# Side-chain swaps in a minibinder against RecO

The target is the DNA repair protein RecO from Massilicoli timonensis, or possibly one domain of it.

Target sequence: MKEIKGIILSIKDYREYDTLMQIMSEEGIYSVVGKGHRRMKSKQAPLCQLFAYVSCICHAKNEYATIYTLRSVQMLTYYRKIREDLCKQAIALFFLEAVLQLKEGELFEHLKYALDLLEDSTKPYAAAALFAAQLTHLQGIDPYVDGCVKCGSKQVSGISVEHGGFVCRECMRVQEAVLTVEELRKFRLLQKADYTHYALLESHGDWNLQDLERQLAFLTRYGFLQFNSVELLEKIAALD

Starting minibinder: MSVAEQIKYYKEKFKGNPDAQPFLDKLENIEKLVEANKDLASGKDKKIYEKQMKKLEKVLIKYIKEALS

Folding the sequences together gives this model.
Amino acid sequence: MKEIKGIILSIKDYREYDTLMQIMSEEGIYSVVGKGHRRMKSKQAPLCQLFAYVSCICHAKNEYATIYTLRSVQMLTYYRKIREDLCKQAIALFFLEAVLQLKEGELFEHLKYALDLLEDSTKPYAAAALFAAQLTHLQGIDPYVDGCVKCGSKQVSGISVEHGGFVCRECMRVQEAVLTVEELRKFRLLQKADYTHYALLESHGDWNLQDLERQLAFLTRYGFLQFNSVELLEKIAALD
Amino acid sequence: MSVAEQIKYYKEKFKGNPDAQPFLDKLENIEKLVEANKDLASGKDKKIYEKQMKKLEKVLIKYIKEALS
């Protein structure tokens, strides 16, 4: 018997009546079978939901087993405020998608912290953008934000994904947009902050989808990550 | 037809078609949100659920139009 405290990353159909779940804990990602979870009368299945934080008692046949069977489950954190807000739900999916692609053990603390912040957030794009910025640190692909990445000028005017950071007006490519002082300030704040600074980020000003997308551009270009869930978030944001 | 029923229909219709995989991946993401909302479907939260499902249906319709165009 093994206790797993973790966040449910994925739930897929398995055999005729079961599910196969990926659960991320501090020790790594576990594959766990939910026996009978596809039956309408399962009392266990409602406790096993995407991005929920749960405590599981699991059985493995032997010490070499790669798949566990769920014996009992307790809901630790439901994240109700996320489930009541479609934008927050789409952001939570983005968090899960990122974690499933990277599969690094230290991501559990990042994921748990990001979900906790998102739950109570009044500015969910700030939480999403901070998570994305933290991923650039983990991947070693941090955008340069201490001046123009090409010439060192402190008079920056935009962000160049191709050149890897802030650029001044003279070093900008013609197709790169001139950004406002506030847009540049938000980007720099995200690179300098960690999760303990979230309250300061949230109080700084307004946060929008573009703030997230500017961070994601570096992850896609240099981290070779793809975020299908962000396209869903874009469609949802466009409805408002 | 509900969002869940429409997703099931299109997943079966394009099952095993590699050219449709990007569309099927988008449907899977909507399906995940439908599942995340299931506990709101009854009781005091029903109005929130209905509003969210209506939004998801609009997104689904856009994906279907893009895939069939």

Every structure described here, and every gain, loss or lack of change in binding, is computed rather than measured.

## 1. Val59→Ser

Val59, on binder helix 3, packs against target Lys235. The predicted effect of Val59→Ser is much weaker binding. No reliable pose emerges, suggesting that this site needs a nonpolar side chain. The starting design remains the parent, the running best on which variants are built.

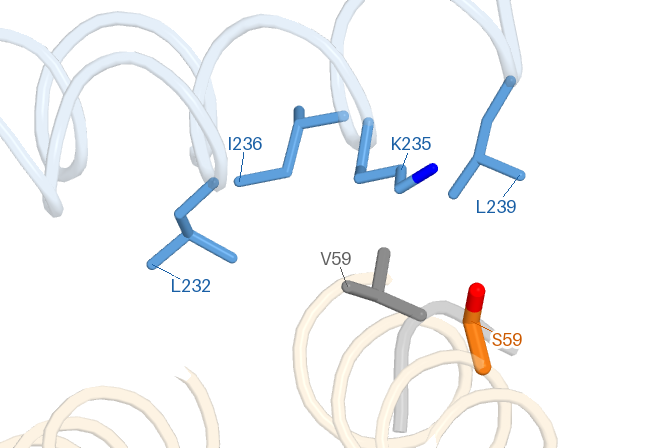
Val59→Ser laid onto the parent's pose near Lys235 and Ile236, with the old side chain gray, the new one orange and target residues blue. Only one of the repeated predictions is pictured each time, with dashes for its possible hydrogen bonds; only those that persist from model to model count as bonds in the text.

## 2. Leu56→Tyr

Leu56, also on helix 3, rests on target Leu86. Predicted affinity for this variant falls sharply. Tyrosine keeps that contact and hydrogen-bonds to target Gln89, but binder Gln52 loses its bonds to the backbone of target Asp85 and Leu86. The bulky ring may displace its neighbours.

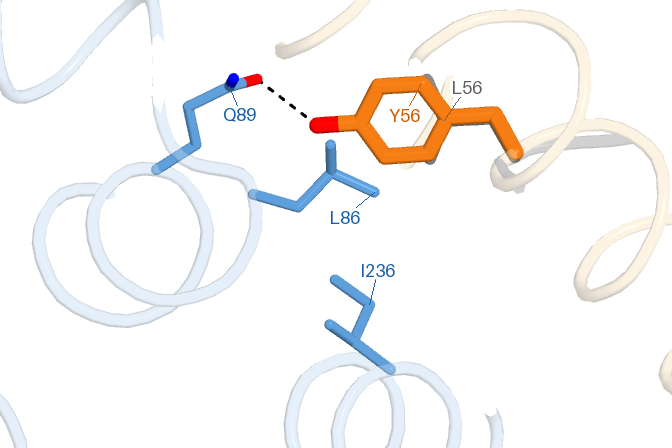
Leu56→Tyr beside target Leu86, Gln89 and Ile236.

## 3. Lys38→Tyr + Asp39→His + Gln52→Met

On helix 2, Lys38 has no steady partner and Asp39 hydrogen-bonds to target Gln49 and Tyr78. On helix 3, Gln52 bonds to target Gln89 and the backbone of Arg83, Asp85 and Leu86. Modelled binding is impaired. Tyr38 stays free, His39 engages target Pro46 and Gln49, and Met52 lies against Glu84 and Asp85. Losing the glutamine's hydrogen bonds is one possible cause.

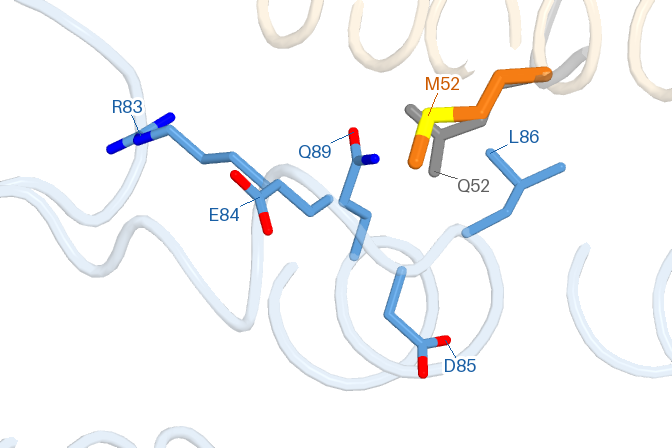
Gln52→Met beside target Arg83 to Leu86 and Gln89.

## 4. Gln52→Tyr + Lys55→Tyr + Leu56→Phe

All three original residues touch target Leu86, and Lys55 also meets target Leu239 and forms a salt bridge with Asp240. The modelled interface is plausibly far less stable after these swaps. The binder cannot be placed with confidence, perhaps because three aromatic rings overcrowd this face of helix 3.

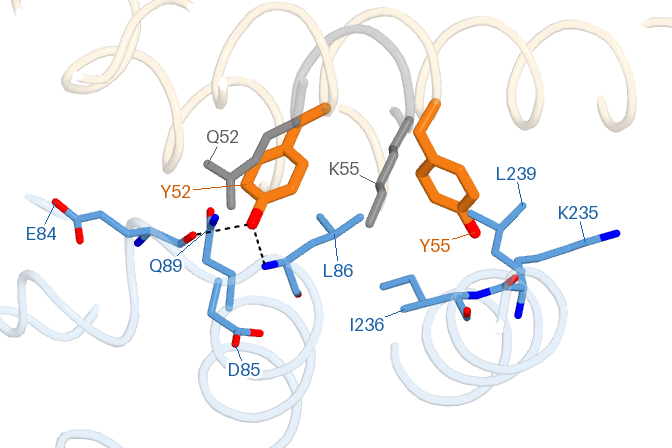
Gln52→Tyr + Lys55→Tyr near target Leu86, Gln89 and Leu239.

## 5. Lys26→Phe

Lys26, on helix 2, forms a salt bridge with target Glu231. Binding is predicted to become neither stronger nor weaker, and the swap is not kept. Phenylalanine lies against target Glu231, Leu232 and Lys235, so the charge pair appears dispensable.

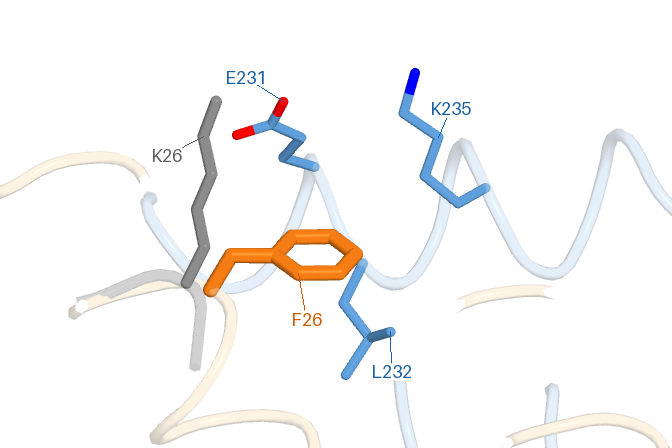
Lys26→Phe beside target Glu231, Leu232 and Lys235.

## 6. Leu33→Arg + Ala36→Pro + Lys55→Arg

On helix 2, Leu33 contacts target Gln89, Leu93 and Leu232, and Ala36 touches Phe51; binder Lys55 pairs with Asp240. Predicted affinity drops steeply, and no dependable pose is found. A charge among the target's leucines or a helix-disrupting proline could each be responsible.

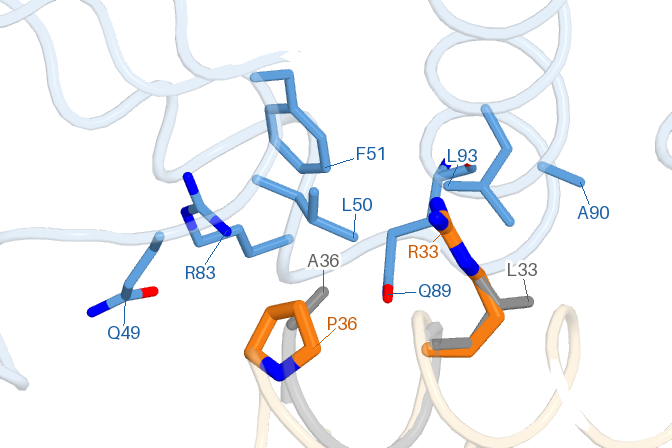
Leu33→Arg + Ala36→Pro laid onto the parent's pose near target Phe51, Gln89 and Leu93.

## 7. Ala36→Ile

Binder Ala36 reaches only target Phe51. Modelled binding improves with Ala36→Ile, and this variant becomes the parent. Isoleucine keeps that contact and adds target Leu50, Arg83 and Gln89, although binder Gln52 loses its bond to Gln89. The larger hydrophobic side chain probably fills space that a methyl group leaves empty.

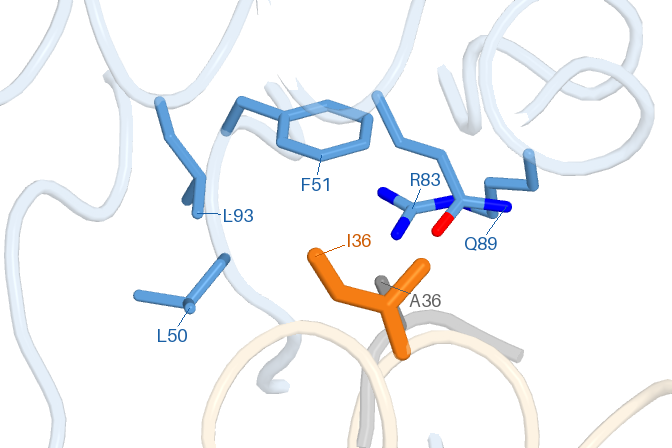
Ala36→Ile among target Leu50, Phe51, Arg83 and Gln89.

## 8. Lys26→Asn

Binder Lys26 still pairs with target Glu231. The computed interface after Lys26→Asn is plausibly as stable as before, and the parent stands. Asparagine only grazes target Asn228 and Glu231, again implying that the salt bridge contributes little.

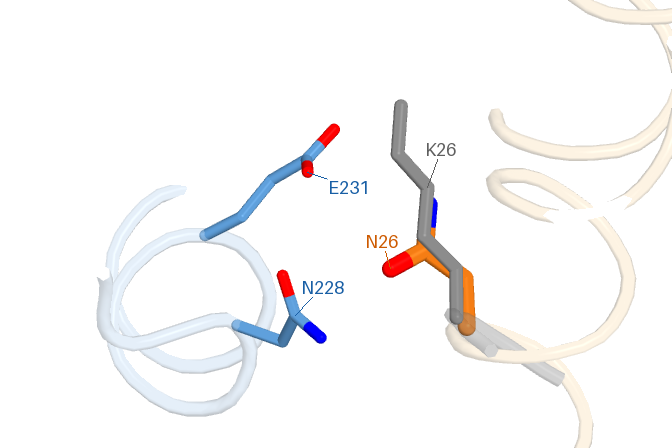
Lys26→Asn beside target Asn228 and Glu231.

## 9. Asn29→Met + Asp39→Pro + Gln52→Asn

Asn29, on helix 2, skims target Leu93, Asn228, Ser229 and Leu232. Binder Asp39 bonds to target Gln49 and Tyr78, and Gln52 to the backbone of Asp85 and Leu86. The predicted effect is stronger binding, and all three swaps are carried forward.

Met29 packs against target Glu97, Asn228 and Ser229, Asn52 bonds to the backbone of Glu84, and Pro39 gives up the aspartate's hydrogen bonds. Fuller packing and the relocated backbone bond may outweigh that loss, but no swap can be credited alone.

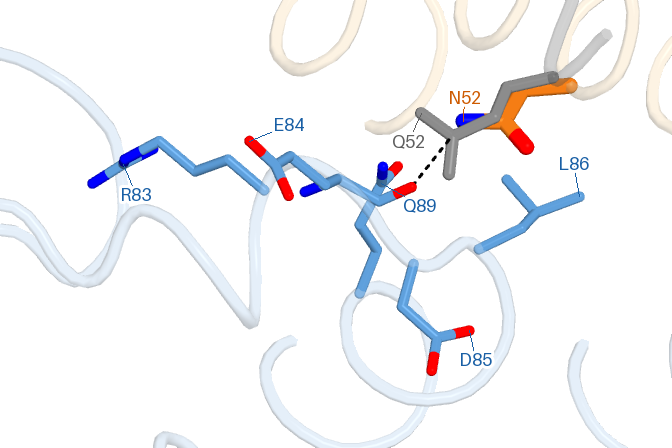
Gln52→Asn beside target Glu84, Asp85 and Leu86.

## 10. Tyr63→Met

Tyr63, on helix 3, lies against target Glu231 and Lys235 and bonds to the backbone of Leu232. Predicted affinity stays about the same, so tyrosine is retained. Methionine merely brushes Lys235; new contacts from binder Lys26 and Ile30 may compensate.

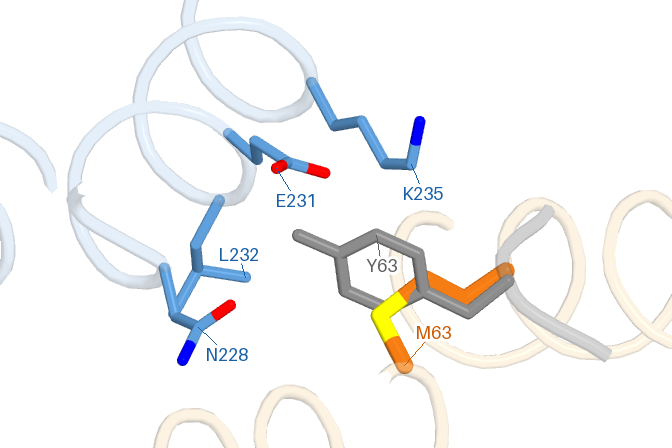
Tyr63→Met beside target Glu231, Leu232 and Lys235.

## 11. Leu33→Asn + Lys55→His + Tyr63→Phe

Binder Leu33 sits against target Gln89, Leu93 and Leu232, while Lys55 pairs with Asp240 and Tyr63 bonds to Leu232. Modelled binding is severely impaired. The binder adopts a different pose, with Asn33 at target Gly140 to Asp142, His55 at His137 and Leu138, and Phe63 on Phe224. Loss of the hydrophobic side chain at position 33 is a reasonable suspect, though it is not isolated.

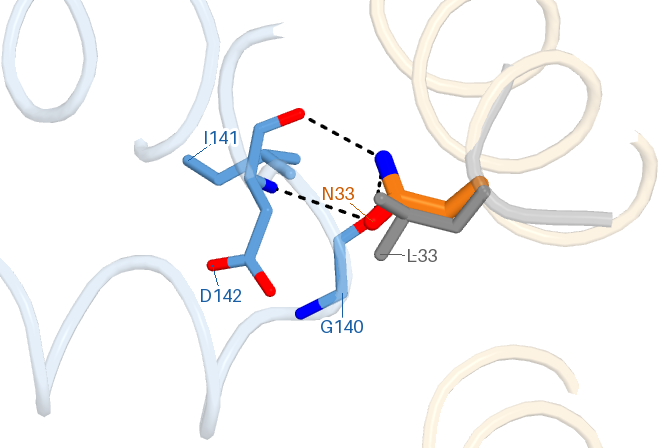
Leu33→Asn near target Gly140, Ile141 and Asp142, with the parent laid onto the new pose.

## 12. Glu28→Met + Ile48→Val + Val59→Lys

Binder Glu28 grazes target Lys12, Ile48 touches Glu84, and Val59 meets Lys235 and Ile236. The predicted interface is plausibly less stable after these swaps. Met28 has no lasting contact, Val48 keeps Glu84, and Lys59 shifts to target Leu239. As with serine, a polar replacement may suit the valine's site poorly.

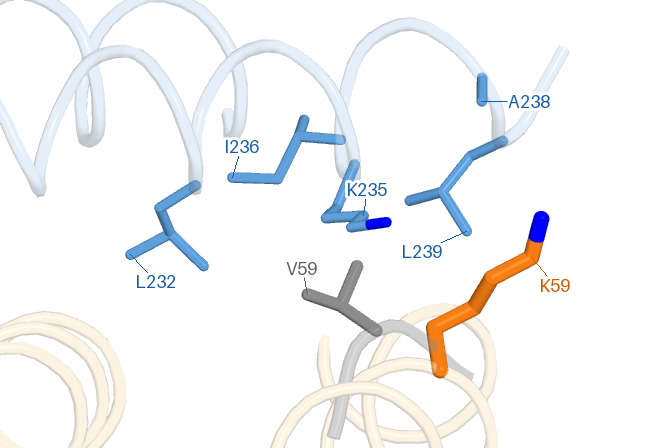
Val59→Lys beside target Lys235, Ile236 and Leu239.

## 13. Tyr63→Phe

This swap removes the hydroxyl from binder Tyr63, which bonds to the backbone of target Leu232. Binding is expected to be about as strong as before, leaving the parent in place. The ring packs against target Glu231, Leu232 and Lys235, so the hydrogen bond seems unnecessary.

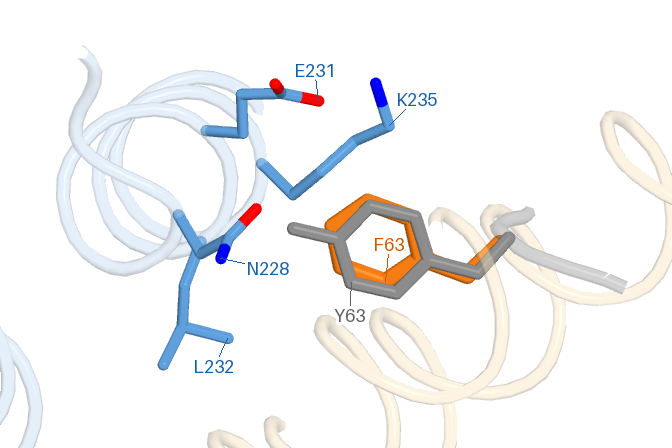
Tyr63→Phe beside target Glu231, Leu232 and Lys235.

## 14. Ile30→Val + Leu33→Val + Ile36→Leu

Along helix 2, Ile30 brushes target Leu232, Leu33 contacts Gln89, Leu93 and Leu232, and Ile36 meets Phe51, Arg83 and Gln89. Predicted affinity is essentially level, and the parent stays. Val30 loses touch and Val33 makes only light contact, while Leu36 rests on target Phe51, Gln89 and Leu93. This patch apparently accepts aliphatic side chains of differing shapes.

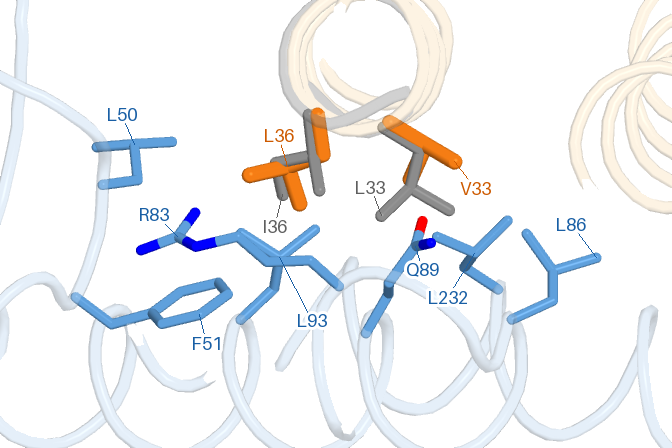
Leu33→Val + Ile36→Leu among target Phe51, Gln89, Leu93 and Leu232.

## 15. Leu33→Ile + Leu56→Ile + Glu66→Leu

Binder Leu33 and Leu56 lie on the target's leucines, and Glu66, on helix 3, pairs with target Lys235 near the like-charged Glu231. Modelled binding is about unaltered, and the swaps are not adopted. Ile33 keeps the old contacts and adds target Leu86, Ile56 touches only lightly, and Leu66 has no steady partner. Preserving aliphatic character seems to matter more than this salt bridge.

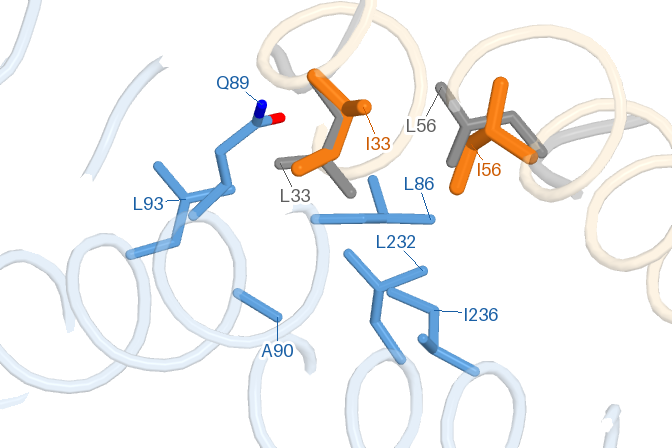
Leu33→Ile + Leu56→Ile among target Leu86, Leu93, Leu232 and Ile236.

## 16. Met29→Phe + Asn52→Leu + Glu66→Arg

Binder Met29 contacts target Glu97, Asn228 and Ser229, Asn52 bonds to the Glu84 backbone, and Glu66 pairs with Lys235. The modelled interface plausibly loses stability. Phe29 adds target Leu93, but Leu52 cannot make the side-chain hydrogen bond, and Arg66 puts a positive charge beside Lys235. Either change could offset the extra packing.

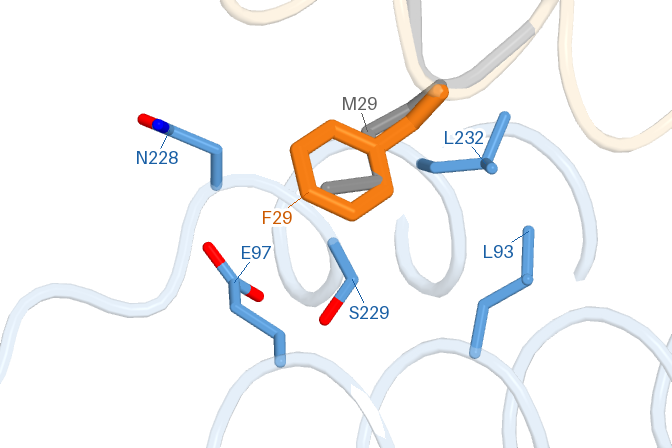
Met29→Phe beside target Leu93, Glu97, Asn228 and Ser229.

## 17. Met29→Lys + Lys32→Glu + Asn52→Asp

Lys32, on helix 2, lies across target Leu50 and Leu93, while Met29 and Asn52 make the contacts just described. The expected effect is far weaker binding. Lys29 retains only target Asn228, Glu32 packs as before, and Asp52 loses the backbone bond. Aspartate lacks asparagine's hydrogen-bond donor and may be repelled by target Glu84 and Asp85, although the three effects cannot be separated.

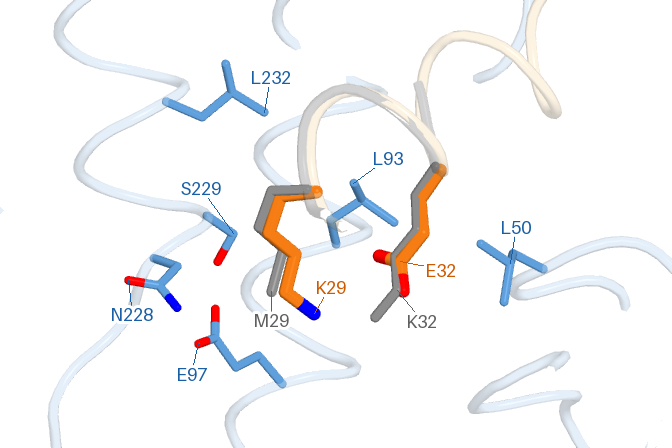
Met29→Lys + Lys32→Glu near target Leu50, Leu93, Glu97 and Asn228.

## 18. Lys55→Ala

Binder Lys55 spans target Leu86 and Leu239 and pairs with Asp240. Predicted affinity for Lys55→Ala hardly changes, and the parent is kept. Alanine only skims the two leucines, so the long chain and its charge appear to add little.

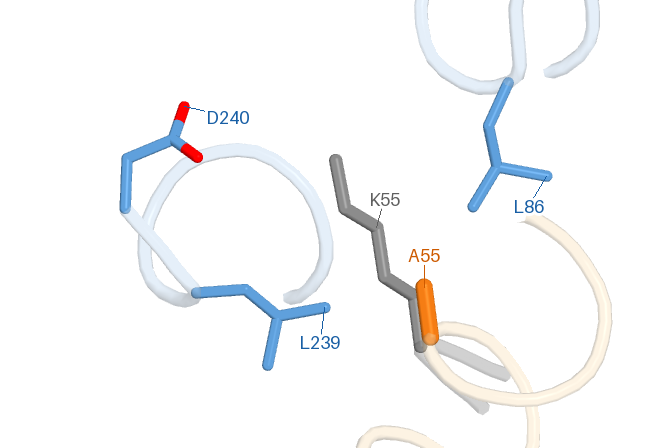
Lys55→Ala beside target Leu86, Leu239 and Asp240.

## What RecO wants from a binder

The best design carries Asn29→Met + Ala36→Ile + Asp39→Pro + Gln52→Asn. Its interface is modelled with confidence, and its predicted binding is far better than the starting design's.

Final sequence: MSVAEQIKYYKEKFKGNPDAQPFLDKLEMIEKLVEINKPLASGKDKKIYEKNMKKLEKVLIKYIKEALS

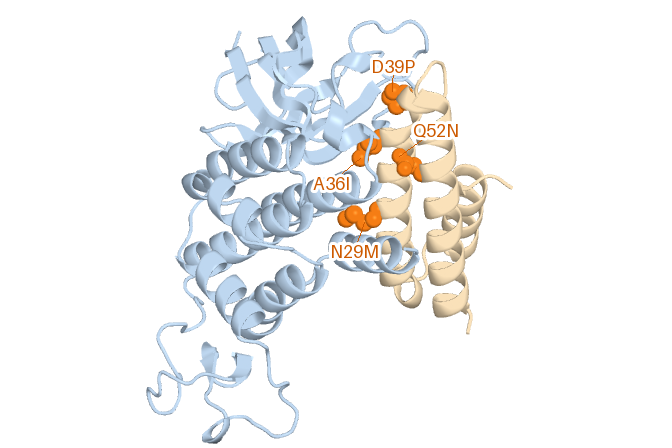
The final complex, with the target pale blue, the binder pale orange and side chains that differ from the start as orange spheres.

The predictions favor an aliphatic core on binder helices 2 and 3. The one isolated gain is isoleucine at position 36, against target Phe51, where leucine also appears acceptable. Position 33 accepts leucine, isoleucine or valine near target Leu93 and Leu232. Position 56 suits leucine or isoleucine beside target Leu86, and position 59 suits valine against Lys235 and Ile236.

On evidence from combined swaps only, the predictions also favor a neutral amide at position 52, bonded to the target backbone around Glu84, along with Met29 and Pro39. The salt bridges from binder positions 26, 55 and 66 and the hydroxyl of Tyr63 each look optional.

The changes to avoid are polar or charged residues at 33 and 59, aromatic rings at 56, and nonpolar or acidic residues at 52. Of these, only serine at 59 and tyrosine at 56 are tested alone, and each is predicted to weaken binding greatly.